# Design review: a minibinder for 8-oxo-dGTP diphosphatase

The target is 8-oxo-dGTP diphosphatase from Alcaligenaceae.

Target sequence: MTTQRYPIPAAIAVVIRHNKVLLVCRGQEPNKGRWGFPGGKIEIGETIEEAALRELKEETGITAEAEHILTAFDVVIRDQMHQISHHYVLIPVLCTYLEGTAKATSDAAEAQWLPIDTLSEDDPSLIEGVLGIAKDAQYHMPVSPHKLA

Starting binder: SKKEEIVKYIKELIEKYKNNIKQLIIALYYLKDYLLDYEDDEDVKEVMKLIDKIIDELKEKHGIKLTAADIAKAGKISDEIEKIVEEILN

Structure prediction before any mutation:
Amino acid sequence: MTTQRYPIPAAIAVVIRHNKVLLVCRGQEPNKGRWGFPGGKIEIGETIEEAALRELKEETGITAEAEHILTAFDVVIRDQMHQISHHYVLIPVLCTYLEGTAKATSDAAEAQWLPIDTLSEDDPSLIEGVLGIAKDAQYHMPVSPHKLA
Amino acid sequence: SKKEEIVKYIKELIEKYKNNIKQLIIALYYLKDYLLDYEDDEDVKEVMKLIDKIIDELKEKHGIKLTAADIAKAGKISDEIEKIVEEILN
Repeated sequence: MTTQRYPIPAAIAVVIRHNKVLLVCRGQEPNKGRWGFPGGKIEIGETIEEAALRELKEETGITAEAEHILTAFDVVIRDQMHQISHHYVLIPVLCTYLEGTAKATSDAAEAQWLPIDTLSEDDPSLIEGVLGIAKDAQYHMPVSPHKLA
Repeated sequence: SKKEEIVKYIKELIEKYKNNIKQLIIALYYLKDYLLDYEDDEDVKEVMKLIDKIIDELKEKHGIKLTAADIAKAGKISDEIEKIVEEILN
């Protein structure tokens, strides 16, 4: 196994509609078969927001508008020999849905809107950290005062 | 009343999913989620509290833990529930 020389910056798109978060089931390692946000490596010449929106569109068909960066953190994954197999600097971007119907592409096995209240931290099918990011994003979303009246 | 119609639907869900408690809990979660758009209605608030109580009791009684994979498989249930909530409340 070749050691990754540098951490890789990656962006994820956090899209929330009606207390649901858009997640994809990963079709590739790492975390194949687990649910997480659409996203991927930031390409040369892209801003963080552009990468999040590009990956969102490519993986789910959804078009959105980037609002702001929520945070940044490290994802370090080790192999069976305890050597670092992957290191990402992961940057969640809060996005506002504009249009499209969620449909998985070749890089994702499935795409689905999942109610945030049904997700739990000890869920083995959910990538670690996803729930915390979803709740942080939900906290930063404005509540529509018109629906309260 | 709206409260009575939603409670009737909860009873229908309980009967429909009596042999699959995991799917029943998921259906109740989706029902609560769609009712959130109407939470300014006092009858809806009361029903949402009832739903929470039912979910807690079902999870405790049956030792149920839900996964994202479980919930994703129930997407058709979500569509059905959305239609019924809109029919009752709109």

All structures and binding changes here are a computational model's predictions, not measurements.

## Asp37Asn

The first mutant removes the charge from Asp37, in binder helix 2. The starting design cannot be placed reliably on the target, so its contacts are unknown. Predicted affinity is about the same, and the start remains the baseline. Asn37 only grazes the target's His146, probably too lightly to matter.

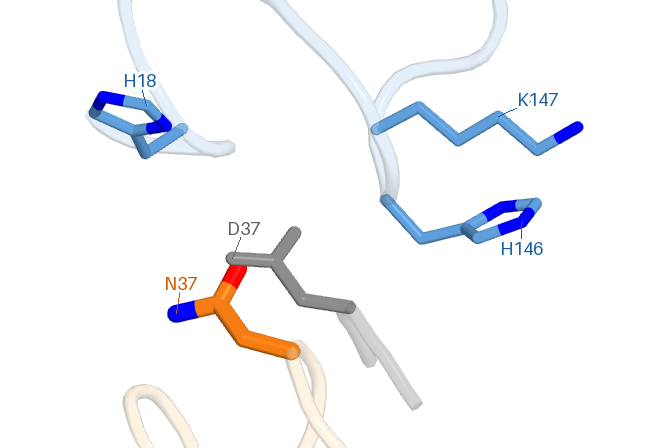
Asp37Asn, with the old side chain in gray, the new one in orange, and target residues His18, His146 and Lys147 in blue. Each close-up shows one of several predicted models, with close polar atoms joined by dashes; the text counts only contacts that most of the models share.

## Ile71Leu

Ile71 in binder helix 4, whose partners are also unknown, becomes its isomer leucine. The mutation is computed to be neutral and is dropped. The binder's placement stays uncertain, leaving no contacts to interpret.

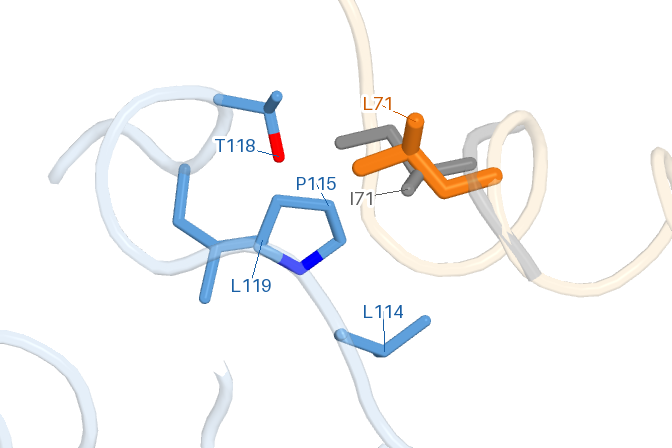
Ile71Leu with the target's Leu114, Pro115, Thr118 and Leu119.

## Tyr30Glu/Leu66Lys

Charged residues replace Tyr30 in binder helix 2 and Leu66 in a loop, neither with known contacts. This mutant is predicted to bind more weakly and is discarded. It also lacks a reliable placement, so the loss cannot be traced to a contact or to either mutation.

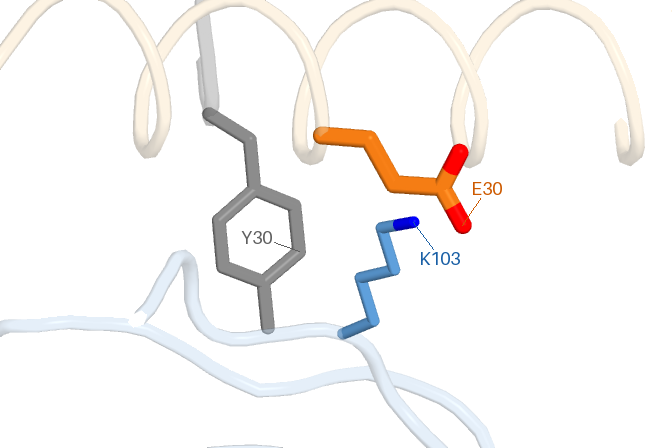
Tyr30Glu with the target's Lys103, the old binder overlaid on the new pose.

## Tyr29Phe

Tyr29 in binder helix 2, with no established partners, loses its hydroxyl. Predicted binding hardly moves, and tyrosine stays. The binding geometry is still too uncertain to suggest why.

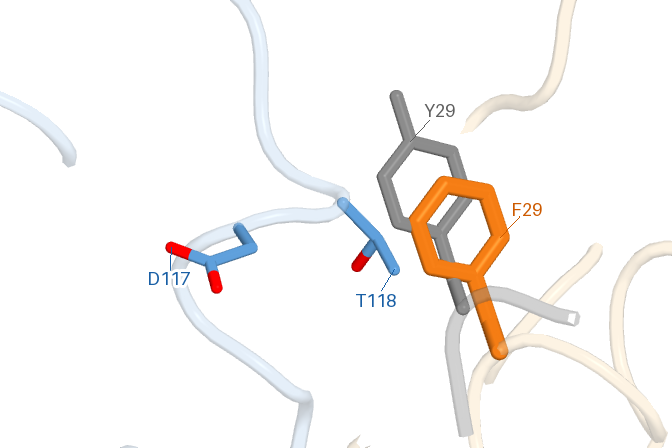
Tyr29Phe with the target's Asp117 and Thr118.

## Asp40Tyr

An aromatic side chain replaces Asp40, a binder loop residue whose contacts are unresolved. Predicted affinity is essentially unchanged, so the baseline stands. Tyr40 finds no lasting partner on the target, which may explain the indifference.

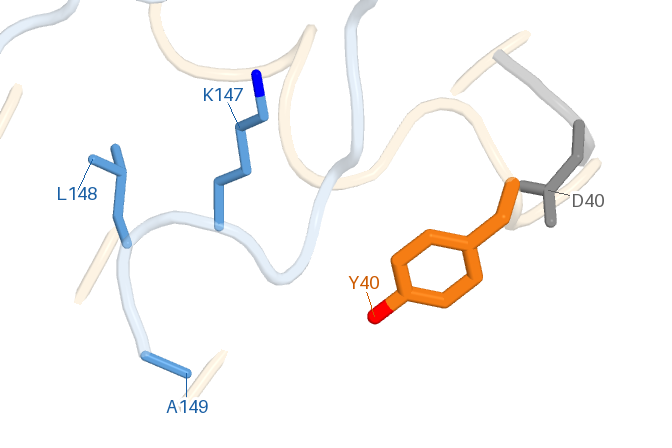
Asp40Tyr with the target's Lys147, Leu148 and Ala149.

## Ser78Asp/Leu89Met

Both mutations fall in binder helix 4, where neither original residue has defined contacts. The modelled interface improves, and the pair enters the baseline. Asp78 brushes the target's Lys20 and Trp113, while Met89 makes no consistent contact. Attraction between Asp78 and the lysine is a plausible cause, but neither mutation is tested alone.

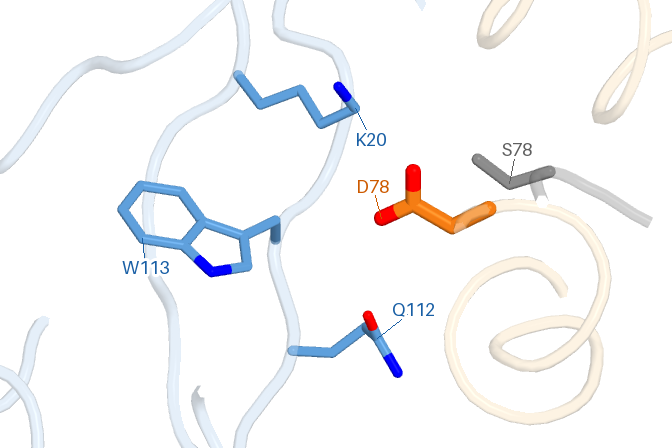
Ser78Asp with the target's Lys20, Gln112 and Trp113.

## Tyr34Glu

Tyr34, in binder helix 2, rests against the target's His18. With glutamate in its place, predicted affinity is higher, and the mutation is carried forward.

Glu34 forms a salt bridge with target Lys20. The binder's Tyr30 gains a hydrogen bond to the backbone of target Trp113. The binder's Asp33 also pairs with Lys20, shifts its hydrogen bond with target Asn19 to that residue's backbone, and no longer sits near the like charge of target Asp117. The gain probably reflects better charge matching and a resettling of the helix.

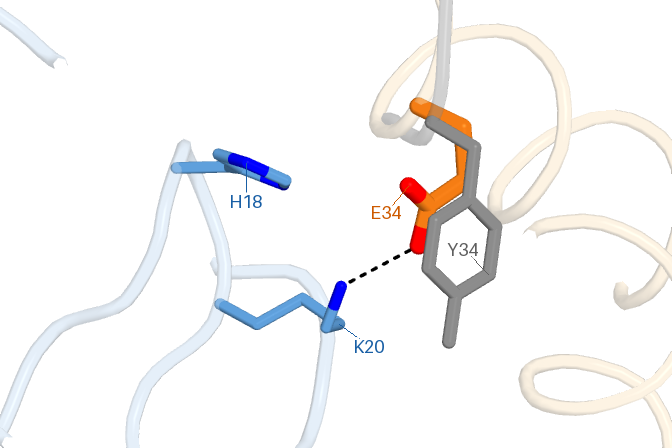
Tyr34Glu with the target's His18 and Lys20.

## Ile71Val

The binder's Ile71 now lies against the target's Leu114 and Thr118, and valine shortens it by one carbon. This mutant is predicted to bind much more tightly and becomes the baseline.

Val71 touches the same residues, so the contacts do not explain so large a gain. A smaller branched side chain may let helix 4 seat more comfortably. The neutral result for leucine, which matches isoleucine in size, fits that idea, although it comes from a different background.

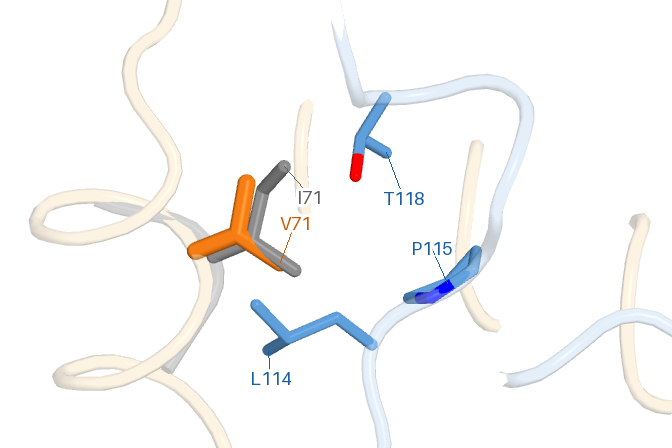
Ile71Val with the target's Leu114, Pro115 and Thr118.

## Asp33Lys

Asp33 in binder helix 2 contacts the target's Asn19 and forms a salt bridge with its Lys20. Reversing the charge with lysine is computed to be strongly unfavorable, and the baseline is retained.

Lys33 pairs with target Asp117 instead, and the backbone of binder Ala72 gains a hydrogen bond to target Gln112. However, binder Asp37 loses its hydrogen bond and packing with target His18. The long, positive side chain likely disturbs the fit along target residues 18 to 20, costing more than the new salt bridge returns.

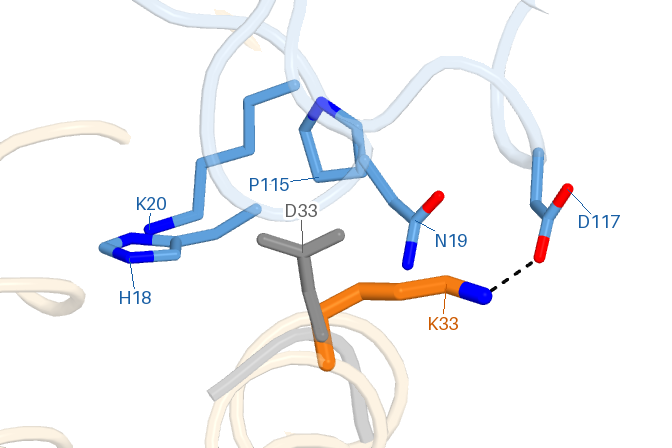
Asp33Lys with the target's His18, Asn19, Lys20, Pro115 and Asp117.

## Asp33Ala

The same binder aspartate, against target Asn19 and paired with Lys20, now becomes alanine. Predicted affinity is far higher, and Ala33 joins the baseline.

Ala33 nestles against the target's Asn19, Lys20 and Pro115, and its backbone hydrogen-bonds to Asn19. Elsewhere, binder Glu34 gains packing with target His18, binder Asp37 a hydrogen bond to Asn19, and binder Ala68 contact with target Leu126. Aspartate and lysine both make salt bridges here, yet both trail alanine. The site seems to reward a small, uncharged residue that lets the helix approach closely.

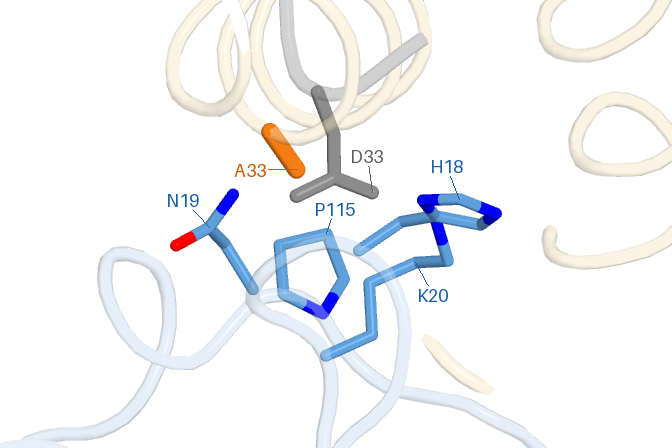
Asp33Ala with the target's His18, Asn19, Lys20 and Pro115.

## Tyr30Glu

Glutamate again replaces the binder's Tyr30, this time alone. The tyrosine lies against the target's Lys20 and Pro115 and hydrogen-bonds to the backbone of its Trp113. The modelled interface deteriorates sharply, so tyrosine is kept.

Glu30 forms a salt bridge with Lys20 and still touches Pro115, but the bond to Trp113 is gone. Binder Ala33 loses its hydrogen bond to target Asn19 and its contact with Pro115, and binder Glu34 no longer packs against target His18. The ring and hydroxyl appear to position helix 2 in a way that another charge pair cannot.

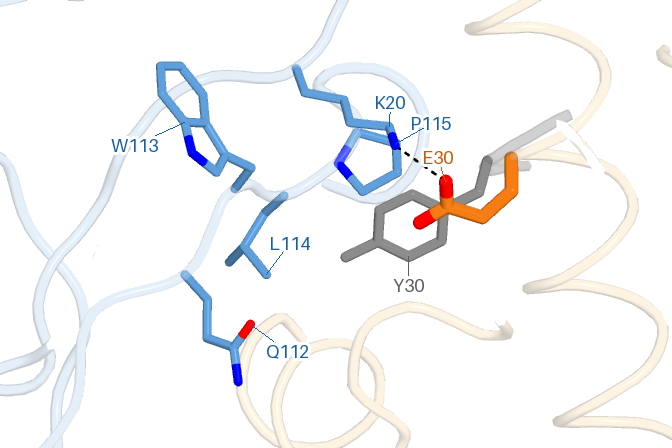
Tyr30Glu with the target's Lys20, Gln112, Trp113, Leu114 and Pro115.

## Asp37Thr

Threonine replaces Asp37 of binder helix 2, which hydrogen-bonds to the target's His18 and Asn19. Predicted binding stays level, and the mutation is not adopted. Thr37 only skims those residues, but His18 gains a hydrogen bond with binder Glu34 and packing with binder Glu82, which may compensate.

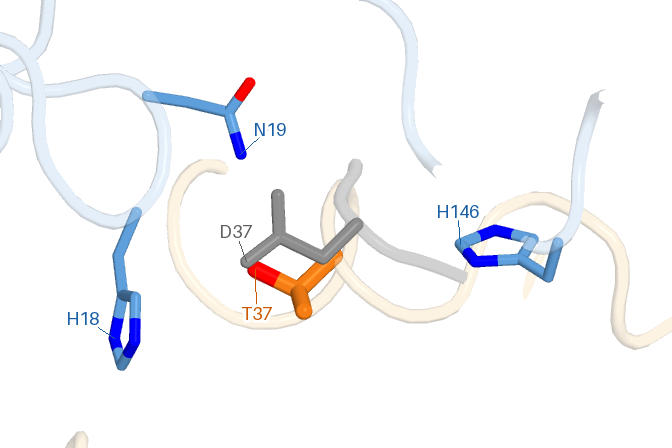
Asp37Thr with the target's His18, Asn19 and His146.

## Asp37Leu/Asp78His

This mutant replaces binder Asp37, bonded to target His18 and Asn19, and binder Asp78, now in a salt bridge with target Lys20. Together the mutations are computed to be neutral, leaving the baseline as it is.

Leu37 leans on His18, and His78 on target Trp113. Binder Glu34 gains a hydrogen bond to His18, while binder Ala33 loses contact with Lys20. New packing may offset the lost polar interactions, though opposing effects of the two mutations cannot be excluded.

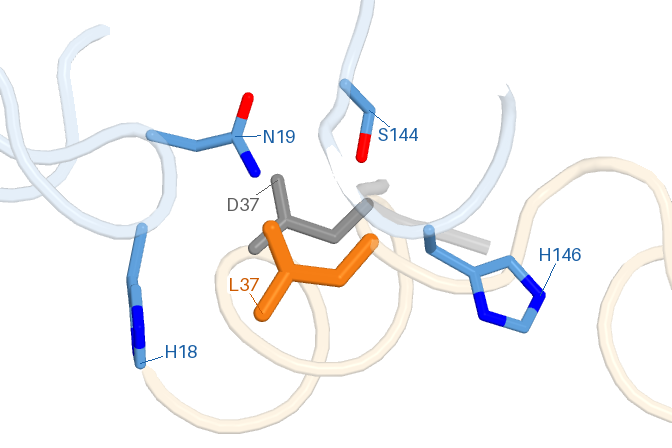
Asp37Leu with the target's His18, Asn19, Ser144 and His146.

## Asp78Gly

Glycine replaces Asp78 in binder helix 4, removing a side chain that touches and pairs with target Lys20. Predicted affinity barely changes, and aspartate stays. Gly78 has no persistent target contact, and binder Ala33 again parts from Lys20. This salt bridge seems dispensable in the present baseline, perhaps because binder Glu34 already engages the same lysine.

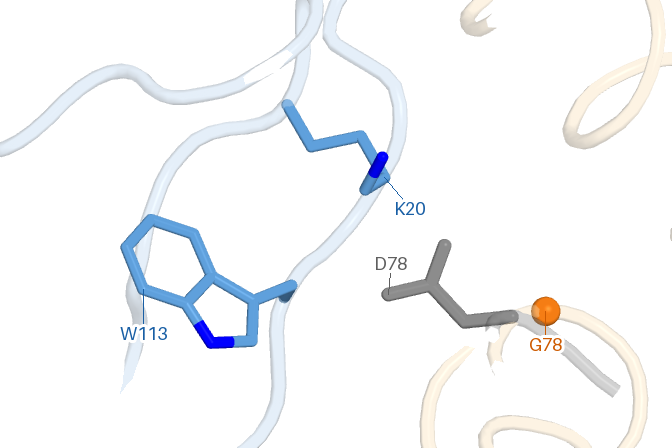
Asp78Gly with the target's Lys20 and Trp113.

## Leu36Arg/Asp40Val

Leu36 in binder helix 2 touches target Asn19, while the binder's loop residue Asp40 has no regular partner. With arginine and valine in their places, the modelled interface is no better or worse, and neither is kept. Arg36 retains the Asn19 contact and adds a salt bridge to target Asp117, and Val40 meets target Lys147. These additions may be too exposed to water to contribute much.

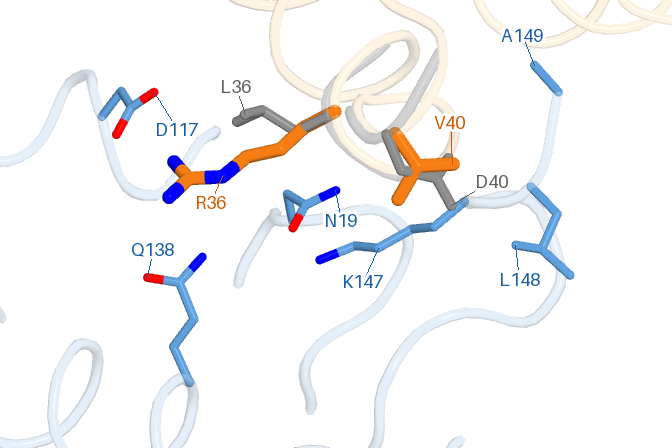
Leu36Arg/Asp40Val with the target's Asn19, Asp117, Gln138, Lys147, Leu148 and Ala149.

## Ala69Val

Ala69 in binder helix 4 hydrogen-bonds through its backbone to target Ser125. The valine mutant is predicted to bind about as tightly and is set aside. Val69 keeps that bond and adds packing against Ser125. Binder Tyr29 gains contact with target Pro115 while binder Ala68 loses target Leu126, probably an even exchange.

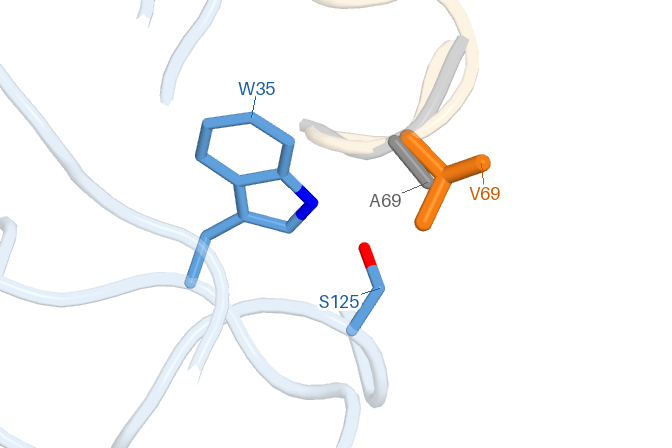
Ala69Val with the target's Trp35 and Ser125.

## Asp33Ala/Tyr34Glu/Ile71Val/Ser78Asp/Leu89Met

The best design carries these five mutations. It is predicted to bind far more tightly than the start, and its interface is modelled with confidence.

Final binder: SKKEEIVKYIKELIEKYKNNIKQLIIALYYLKAELLDYEDDEDVKEVMKLIDKIIDELKEKHGIKLTAADVAKAGKIDDEIEKIVEEIMN

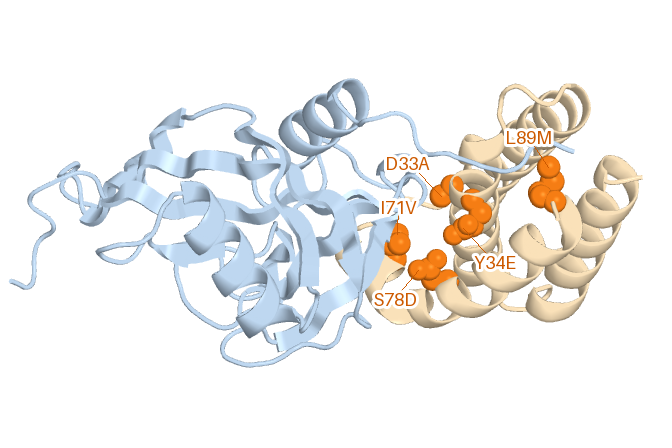
The final complex, with the target in pale blue, the binder in pale orange, and side chains that differ from the start as orange spheres.

## What the predictions favor

Binder helix 2 covers the target's His18, Asn19, Lys20 and Pro115. Here the predictions favor tyrosine at binder position 30 to reach the target's Trp113 backbone, a small uncharged residue at 33, and glutamate at 34 to pair with Lys20.

On helix 4, they favor compact valine at position 71, against target Leu114 and Thr118. Nearby, binder Ala68 and Ala72 lie against target Trp35, and the backbones of Ala68 and Ala69 bond to target Ser125. Binder Lys32 and Glu82 pair with target Asp117 and Arg17, respectively. Positions 32, 68, 72 and 82 remain untested.

Binder positions 36, 37, 40, 69 and 78 tolerate the substitutions tried in the final background, without predicted gain. The changes to avoid are a charged residue at 33 and glutamate in place of Tyr30. Each makes a salt bridge, yet at both sites the predictions prefer the uncharged side chain that fits the surface.